User: The target is a DUF1659 domain-containing protein from Thermotogota.

Target sequence: MALGDTVVVGENEKRLSLLWDTGAVDENGDPVTRRQTIRVEATASDQDCYDIAYTLASLTTYTLVDISVSESTPLGPIT

Starting minibinder: SPRNYRNLVIKDADDSVLSLLDQNPKPPGASKEEALRVAREADPRFADAEYQRSGRAGSARVYLFRDGRTWRLIIED

A model of the two together, with the target as the first chain:
Amino acid sequence: MALGDTVVVGENEKRLSLLWDTGAVDENGDPVTRRQTIRVEATASDQDCYDIAYTLASLTTYTLVDISVSESTPLGPIT
Amino acid sequence: SPRNYRNLVIKDADDSVLSLLDQNPKPPGASKEEALRVAREADPRFADAEYQRSGRAGSARVYLFRDGRTWRLIIED
């Protein structure tokens, strides 16, 4: 694989990263948090992602403290 | 007129959603019969999904269904 080769664009993936405050505290008095990463449809909008996060929040006792979205589009050929 | 439904999908190969819900279970929301009616109205393709839980998010009703490693969230305004 070399500079100037024609790129092959792979399938885009979108992921939603959620940070949860469990309501517990550790031995130092700091909040116990849990990070969760889930896959969503590549076509999901920012509003869809936000609504997924808050739907999950409404179904658990954990508190949602951060939402972020990332996308990954593989570029080939590799190998 | 039909209710406004939004259908959102999670692809969850490692059961992280299931783990989240099991750690902090809430009482079941709507009855199974009501949840299945909602699923059929919102998206007939997902009619065989397993009802898991429902609740409220603000003024909206929310429903969570599982189909293998895919989760479908239905939001009813």

Reply: Every structure and outcome here is a computed prediction, not a laboratory measurement.

User: The first candidate has valine in place of Lys11, a residue in the binder's first strand whose backbone hydrogen-bonds to that of target Arg39. What happens?

Reply: The modelled interaction gets stronger, and this becomes the current lead. Val11 keeps the backbone bond and adds packing against target Arg39, Val40 and Glu41. Binder Asp12 now also pairs with and rests on target Arg39, though binder Gln23 and Arg53 lose hydrogen bonds. Valine favors strand geometry, so it may steady the pairing between the chains.

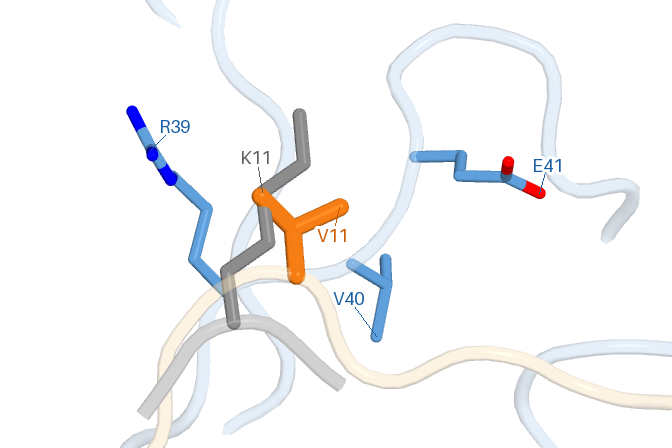
Valine in place of Lys11 beside target Arg39, Val40 and Glu41, with the old side chain gray, the new one orange and target residues blue. Dashes in these pictures mark polar contacts in a single prediction; the text goes by what most predictions agree on, which may be fewer bonds.

User: What about asparagine in place of Val17, valine in place of Pro25 and tryptophan in place of Arg53? Val17 grazes target Gln36 and Ile38, Pro25 grazes target Leu59 and Thr61, and Arg53 lies against that leucine.

Reply: Computed binding goes down, so the edits are dropped. Asn17 and Val25 make only faint contact, while Trp53 covers target Ser58 and Leu59. Binder Asp12 and Asn24 lose backbone hydrogen bonds, which may explain the decline, but no single edit can be blamed.

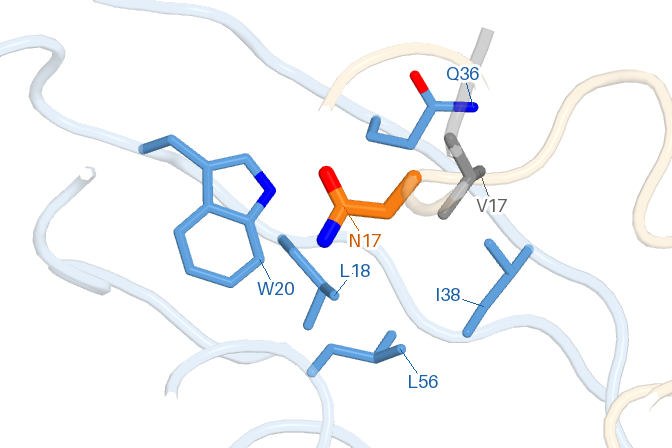
Asparagine in place of Val17, with target Trp20, Gln36 and Ile38 among the residues drawn.

User: Binder Leu8, in the first strand, sits against Asp48, Asp51 and Ile52 of the target's helix. How does valine in place of Leu8 fare?

Reply: It is predicted to weaken binding greatly, and leucine stays. Val8 still meets target Asp48 and Ile52 but no longer Asp51, and binder Leu20 and Val62 lose some packing too. The shorter side chain probably cannot reach far enough across the helix.

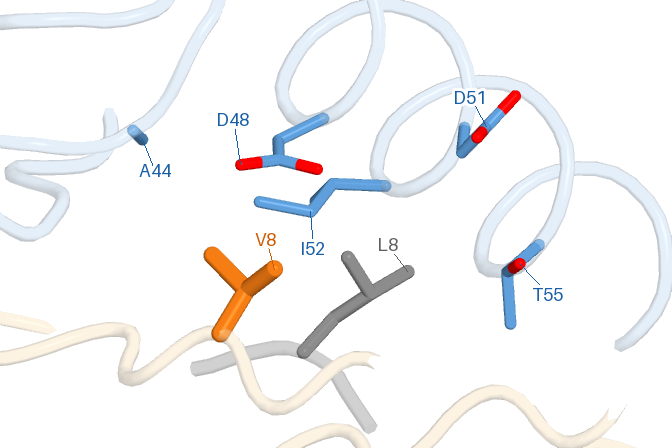
Valine in place of Leu8, near target Asp48, Asp51 and Ile52.

User: And threonine in place of Val9, the next binder residue, which leans on target Glu41?

Reply: Computed binding is essentially unchanged, and the edit is not kept. Thr9 makes the same contact, while binder Leu73 slips off target Ile52. Threonine and valine have similar branched shapes, which likely makes them interchangeable here.

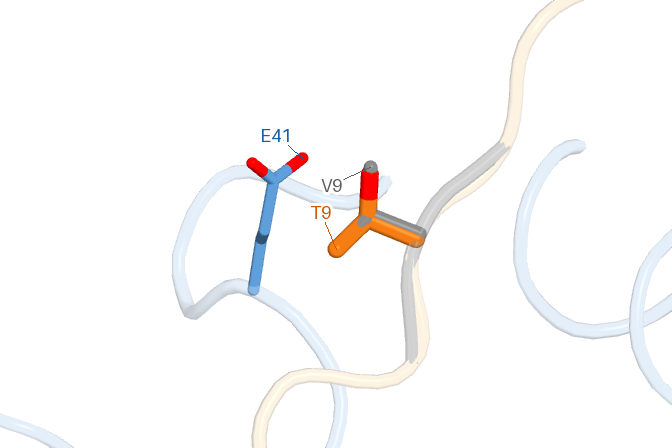
Threonine in place of Val9, beside target Glu41.

User: Arg6, also in the binder's first strand, forms salt bridges with target Asp48 and Asp51. What does asparagine in place of Arg6 do?

Reply: The modelled interaction gets weaker, so arginine remains. Asn6 only brushes target Asp51, and the salt bridges are gone. This acidic patch appears to prefer a long, positive side chain to a short, neutral one.

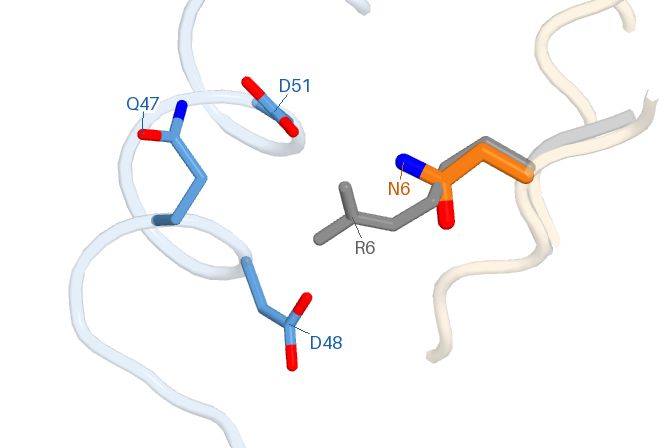
Asparagine in place of Arg6, near target Gln47, Asp48 and Asp51.

User: Next is phenylalanine in place of Asp12, the binder strand residue that pairs backbones with target Arg39 and packs against it.

Reply: This is predicted to diminish binding and is set aside. Phe12 preserves both interactions, so the local contacts do not explain the result. Aspartate's negative charge may suit the neighboring arginine better than an aromatic ring does.

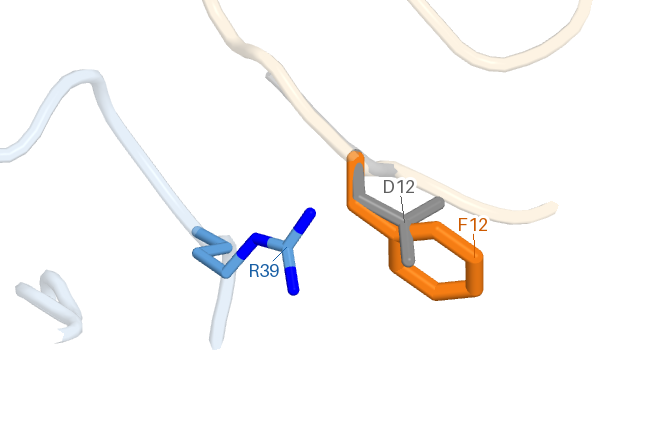
Phenylalanine in place of Asp12, beside target Arg39.

User: Consider tryptophan in place of Ile10, asparagine in place of Leu21 and histidine in place of Pro25. Ile10 nestles among target Ile38, Ile52 and Leu56. Leu21, in the binder's first helix, meets target Leu59 and Thr60, and loop residue Pro25 skims target Leu59 and Thr61.

Reply: Computed binding falls sharply, and the current lead stands. The binder cannot be placed reliably, so there are no new contacts to read. A bulky ring might crowd the hydrophobic patch, and asparagine might spoil nonpolar packing, but the edits' effects cannot be separated.

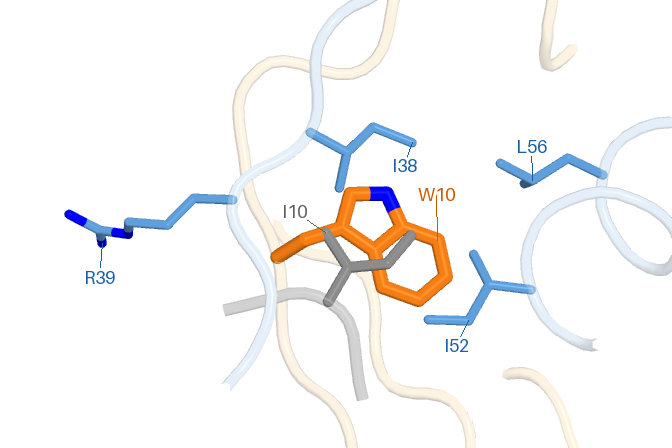
Tryptophan in place of Ile10, with target Ile38, Arg39, Ile52 and Leu56.

User: Lys26, in a binder loop, lies along target Leu59, Thr60 and Thr61. What follows from phenylalanine in place of Lys26?

Reply: The modelled interaction gets much weaker, so lysine is retained. Phe26 touches the same residues, but binder Asn24 loses its backbone hydrogen bonds to target Thr60 and Thr61, and binder Leu21 comes off Thr60. The rigid ring seems to disturb how the neighboring loop sits.

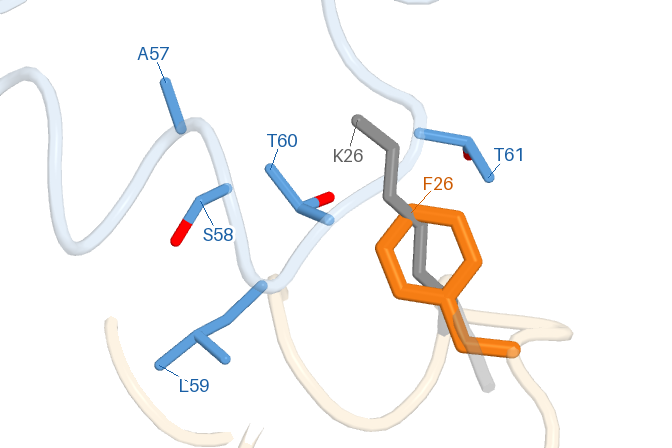
Phenylalanine in place of Lys26, beside target residues Ala57 through Thr61.

User: What about asparagine in place of Val17 by itself? From the binder's first helix, the valine lightly touches target Gln36 and Ile38.

Reply: It is predicted to weaken binding, and valine stays. Asn17 gains hydrogen bonds to target Gln36 and Thr37, but binder Asp12 and Ser16 lose their backbone bonds to target Arg39 and Gln36, respectively. The Asp12 bond also vanishes in the earlier candidate containing Asn17, suggesting that this edit upsets the strand pairing.

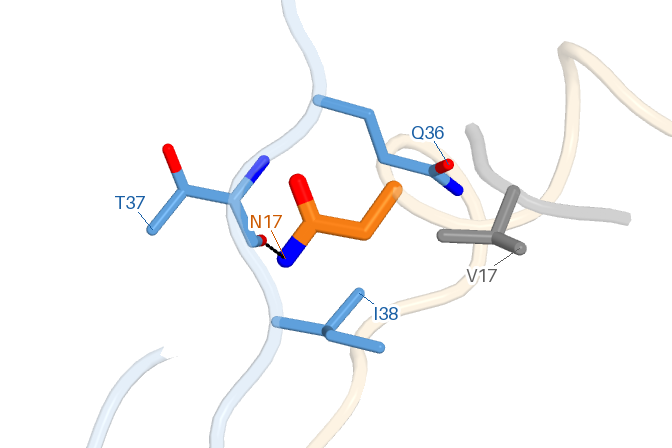
Asparagine in place of Val17, near target Gln36, Thr37 and Ile38.

User: Another candidate has phenylalanine in place of Asn24, tryptophan in place of Leu64 and glutamate in place of Leu73. Asn24 hydrogen-bonds to target Thr60, Thr61 and Tyr62. Leu64, in the binder's third strand, contacts target Leu59, and Leu73, in the fourth, contacts target Ile52 and Thr55.

Reply: Computed binding goes down steeply, and none is kept. No dependable arrangement of the complex emerges. Losing a polar side chain, adding bulk and putting charge against a hydrophobic surface are all plausible causes, but none is isolated.

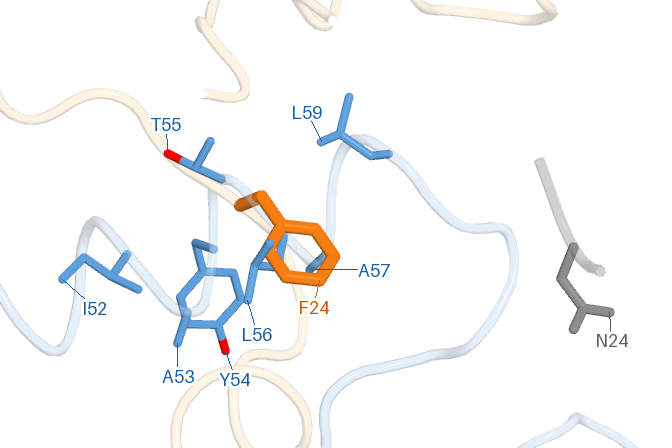
Phenylalanine in place of Asn24, overlaid on the earlier design's pose, with target residues including Ile52, Thr55, Leu56 and Leu59.

User: Now take asparagine in place of Ala13, tyrosine in place of Leu20 and histidine in place of Leu21. Loop residue Ala13 just reaches target Ile38. In the binder's helix, Leu20 fits against target Trp20, Gln36, Thr60 and Tyr62, and Leu21 against target Leu59 and Thr60.

Reply: Predicted binding holds about level, so the current lead is unchanged. Tyr20 trades target Trp20 and Thr60 for Arg34, while His21 takes over those contacts and hydrogen-bonds to target Gln36. Asn13 merely grazes target Arg39. Gains and losses may roughly cancel.

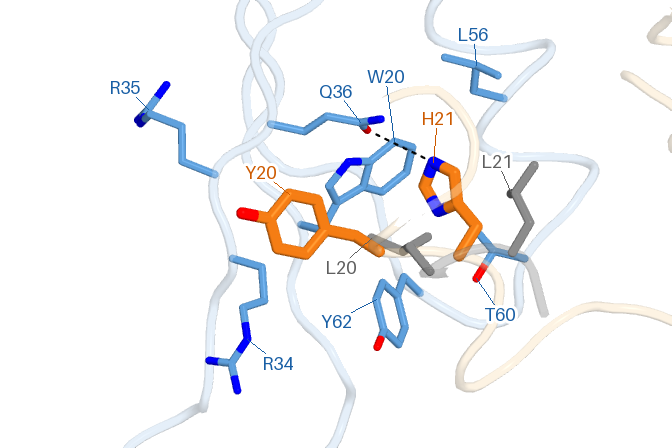
Tyrosine in place of Leu20 and histidine in place of Leu21, near target Trp20, Arg34, Gln36, Thr60 and Tyr62.

User: How about arginine in place of Ile75, in the binder's fourth strand? The isoleucine has glancing contact with target Asp51 and Thr55.

Reply: Computed binding goes down, and isoleucine remains. Arg75 only skims target Asp51 and forms no salt bridge. The edit may give up a good strand-forming residue for a charge that finds no partner.

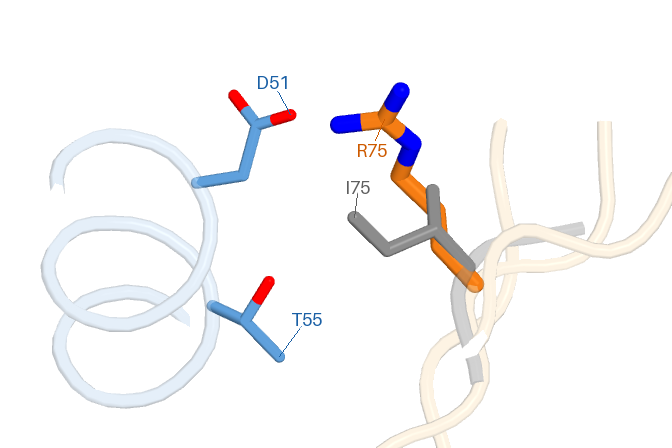
Arginine in place of Ile75, near target Asp51 and Thr55.

User: And methionine in place of Leu20, the binder helix residue surrounded by target Trp20, Gln36, Thr60 and Tyr62?

Reply: This is predicted to boost binding, and it joins Val11 in the current lead. Met20 has the same neighbors, so the contacts alone offer no explanation. Its flexible, unbranched chain may settle more comfortably against the aromatic rings.

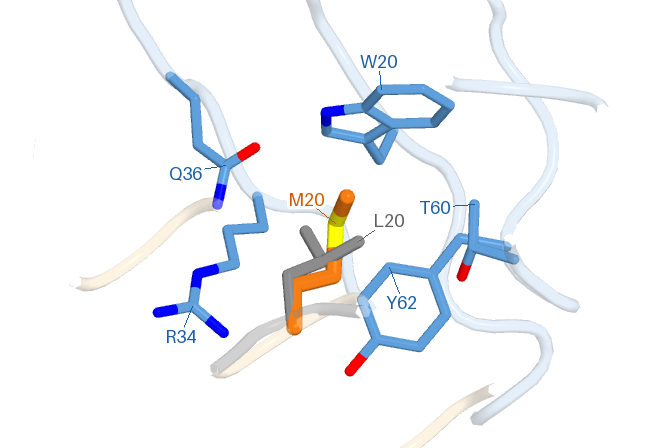
Methionine in place of Leu20, among target Trp20, Arg34, Gln36, Thr60 and Tyr62.

User: What of isoleucine in place of Leu8, histidine in place of Arg53 and valine in place of Ile75? Leu8 contacts target Asp48, Asp51 and Ile52, Arg53 rests on target Leu59, and Ile75 brushes target Asp51 and Thr55.

Reply: The modelled interaction gets far weaker, and the set is discarded. Ile8 holds only target Ile52, and binder Ile10 loses target Leu56. His53 keeps the leucine contact, and Val75 stays peripheral. The edits are not separated, but the earlier valine result suggests that position 8 suits side chains branched near the backbone poorly.

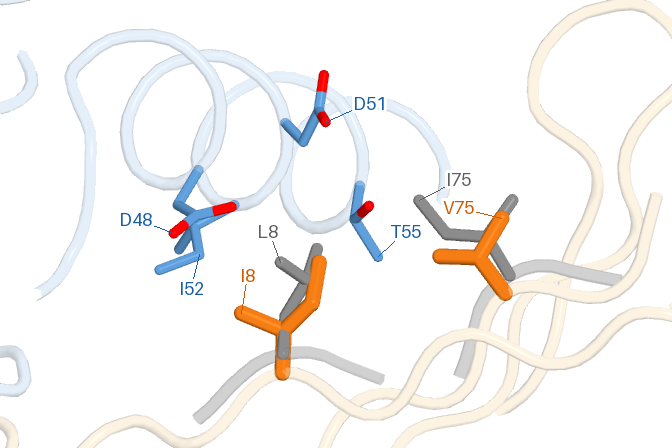
Isoleucine in place of Leu8 and valine in place of Ile75, near target Asp48, Asp51, Ile52 and Thr55.

User: Next come threonine in place of Val9, proline in place of Asp14 and aspartate in place of Ser16. Val9 touches target Glu41, loop residue Asp14 has no consistent partner, and Ser16, in the binder's helix, makes a backbone hydrogen bond to target Gln36.

Reply: Together they are predicted to strengthen binding, and all enter the current lead. Pro14 now lies against target Thr37 and Ile38, while Thr9 and Asp16 preserve the old contacts. Since Thr9 alone makes little difference earlier, the gain probably involves Pro14, Asp16 or both. Proline could stiffen the loop, and aspartate could stabilize the start of the helix.

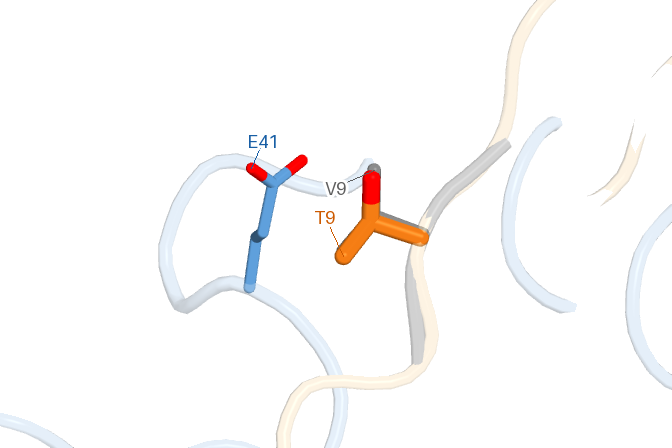
Threonine in place of Val9, next to target Glu41.

User: In the current lead, binder Lys26 pairs backbones with target Leu59 and runs along Leu59, Thr60 and Thr61. What does methionine in place of Lys26 do?

Reply: Computed binding drops a long way, so lysine stays. Met26 has no lasting contact with the target. Binder Met20 and Asn24 gain contacts, but binder Arg6 loses its bridge to target Asp48, and binder Ile10 leaves target Ile52 and Leu56. Such distant changes suggest that lysine helps seat the whole binder.

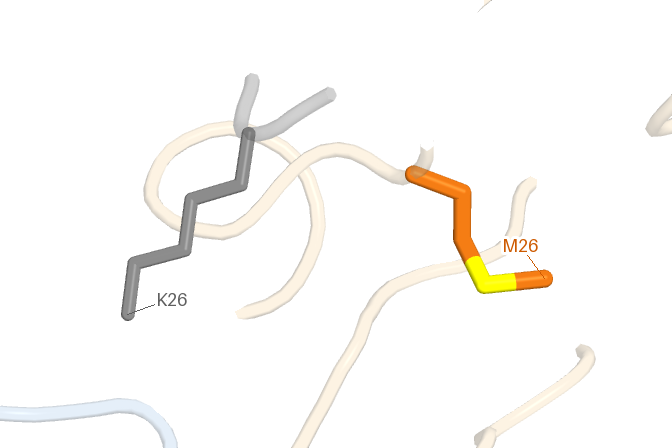
Methionine in place of Lys26, with the old binder overlaid on the new pose and no target residue near enough to draw.

User: And tyrosine in place of Arg53, which reaches from the binder's second strand to target Leu59?

Reply: It is predicted to diminish binding and is not adopted. Tyr53 still rests on target Leu59, and binder Asp16 gains packing with target Gln36, so the contacts leave the decline unexplained.

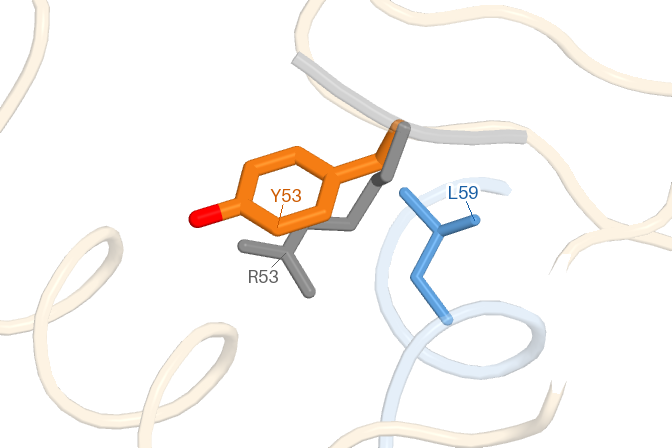
Tyrosine in place of Arg53, beside target Leu59.

User: Which design comes out best overall?

Reply: The current lead, carrying Thr9, Val11, Pro14, Asp16 and Met20. Its predicted binding is far stronger than the starting design's, and its interface is modelled with confidence.

Final sequence: SPRNYRNLTIVDAPDDVLSMLDQNPKPPGASKEEALRVAREADPRFADAEYQRSGRAGSARVYLFRDGRTWRLIIED

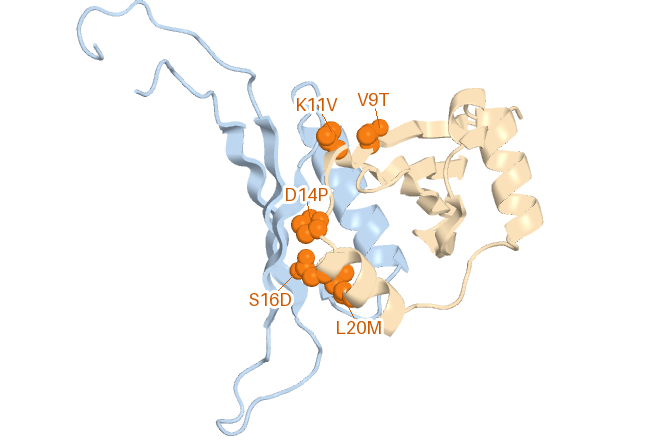
The whole final complex, with the target pale blue, the binder pale orange and side chains that differ from the start as orange spheres.

User: What does this target want from a binder?

Reply: The predictions favor a binder strand that pairs with target Arg39 through positions 11 and 12, with valine and aspartate there. The same strand offers positive Arg6 to target Asp48 and Asp51, Leu8 to the target's helix, and aliphatic Ile10 to target Ile38, Ile52 and Leu56. Position 9 accepts valine or threonine.

Further along the binder, they favor Pro14 and Asp16 as a pair, nonpolar Val17, and flexible Met20 against target Trp20 and Tyr62. Binder Asn24 and Lys26 hold the target stretch from Leu59 to Tyr62 through hydrogen bonds and packing. Hydrophobic binder residues Leu21, Val62, Leu64, Trp71 and Leu73 cover the target's helix, though their individual contributions, like those of Ile10 and Asn24, are untested.

The predictions argue most strongly against shortening Leu8 or swapping Lys26 for a hydrophobic residue. They also disfavor asparagine at binder position 6 or 17, aromatic rings at 12 or 53, arginine at 75, and combinations that bring both bulk and polarity into the hydrophobic face.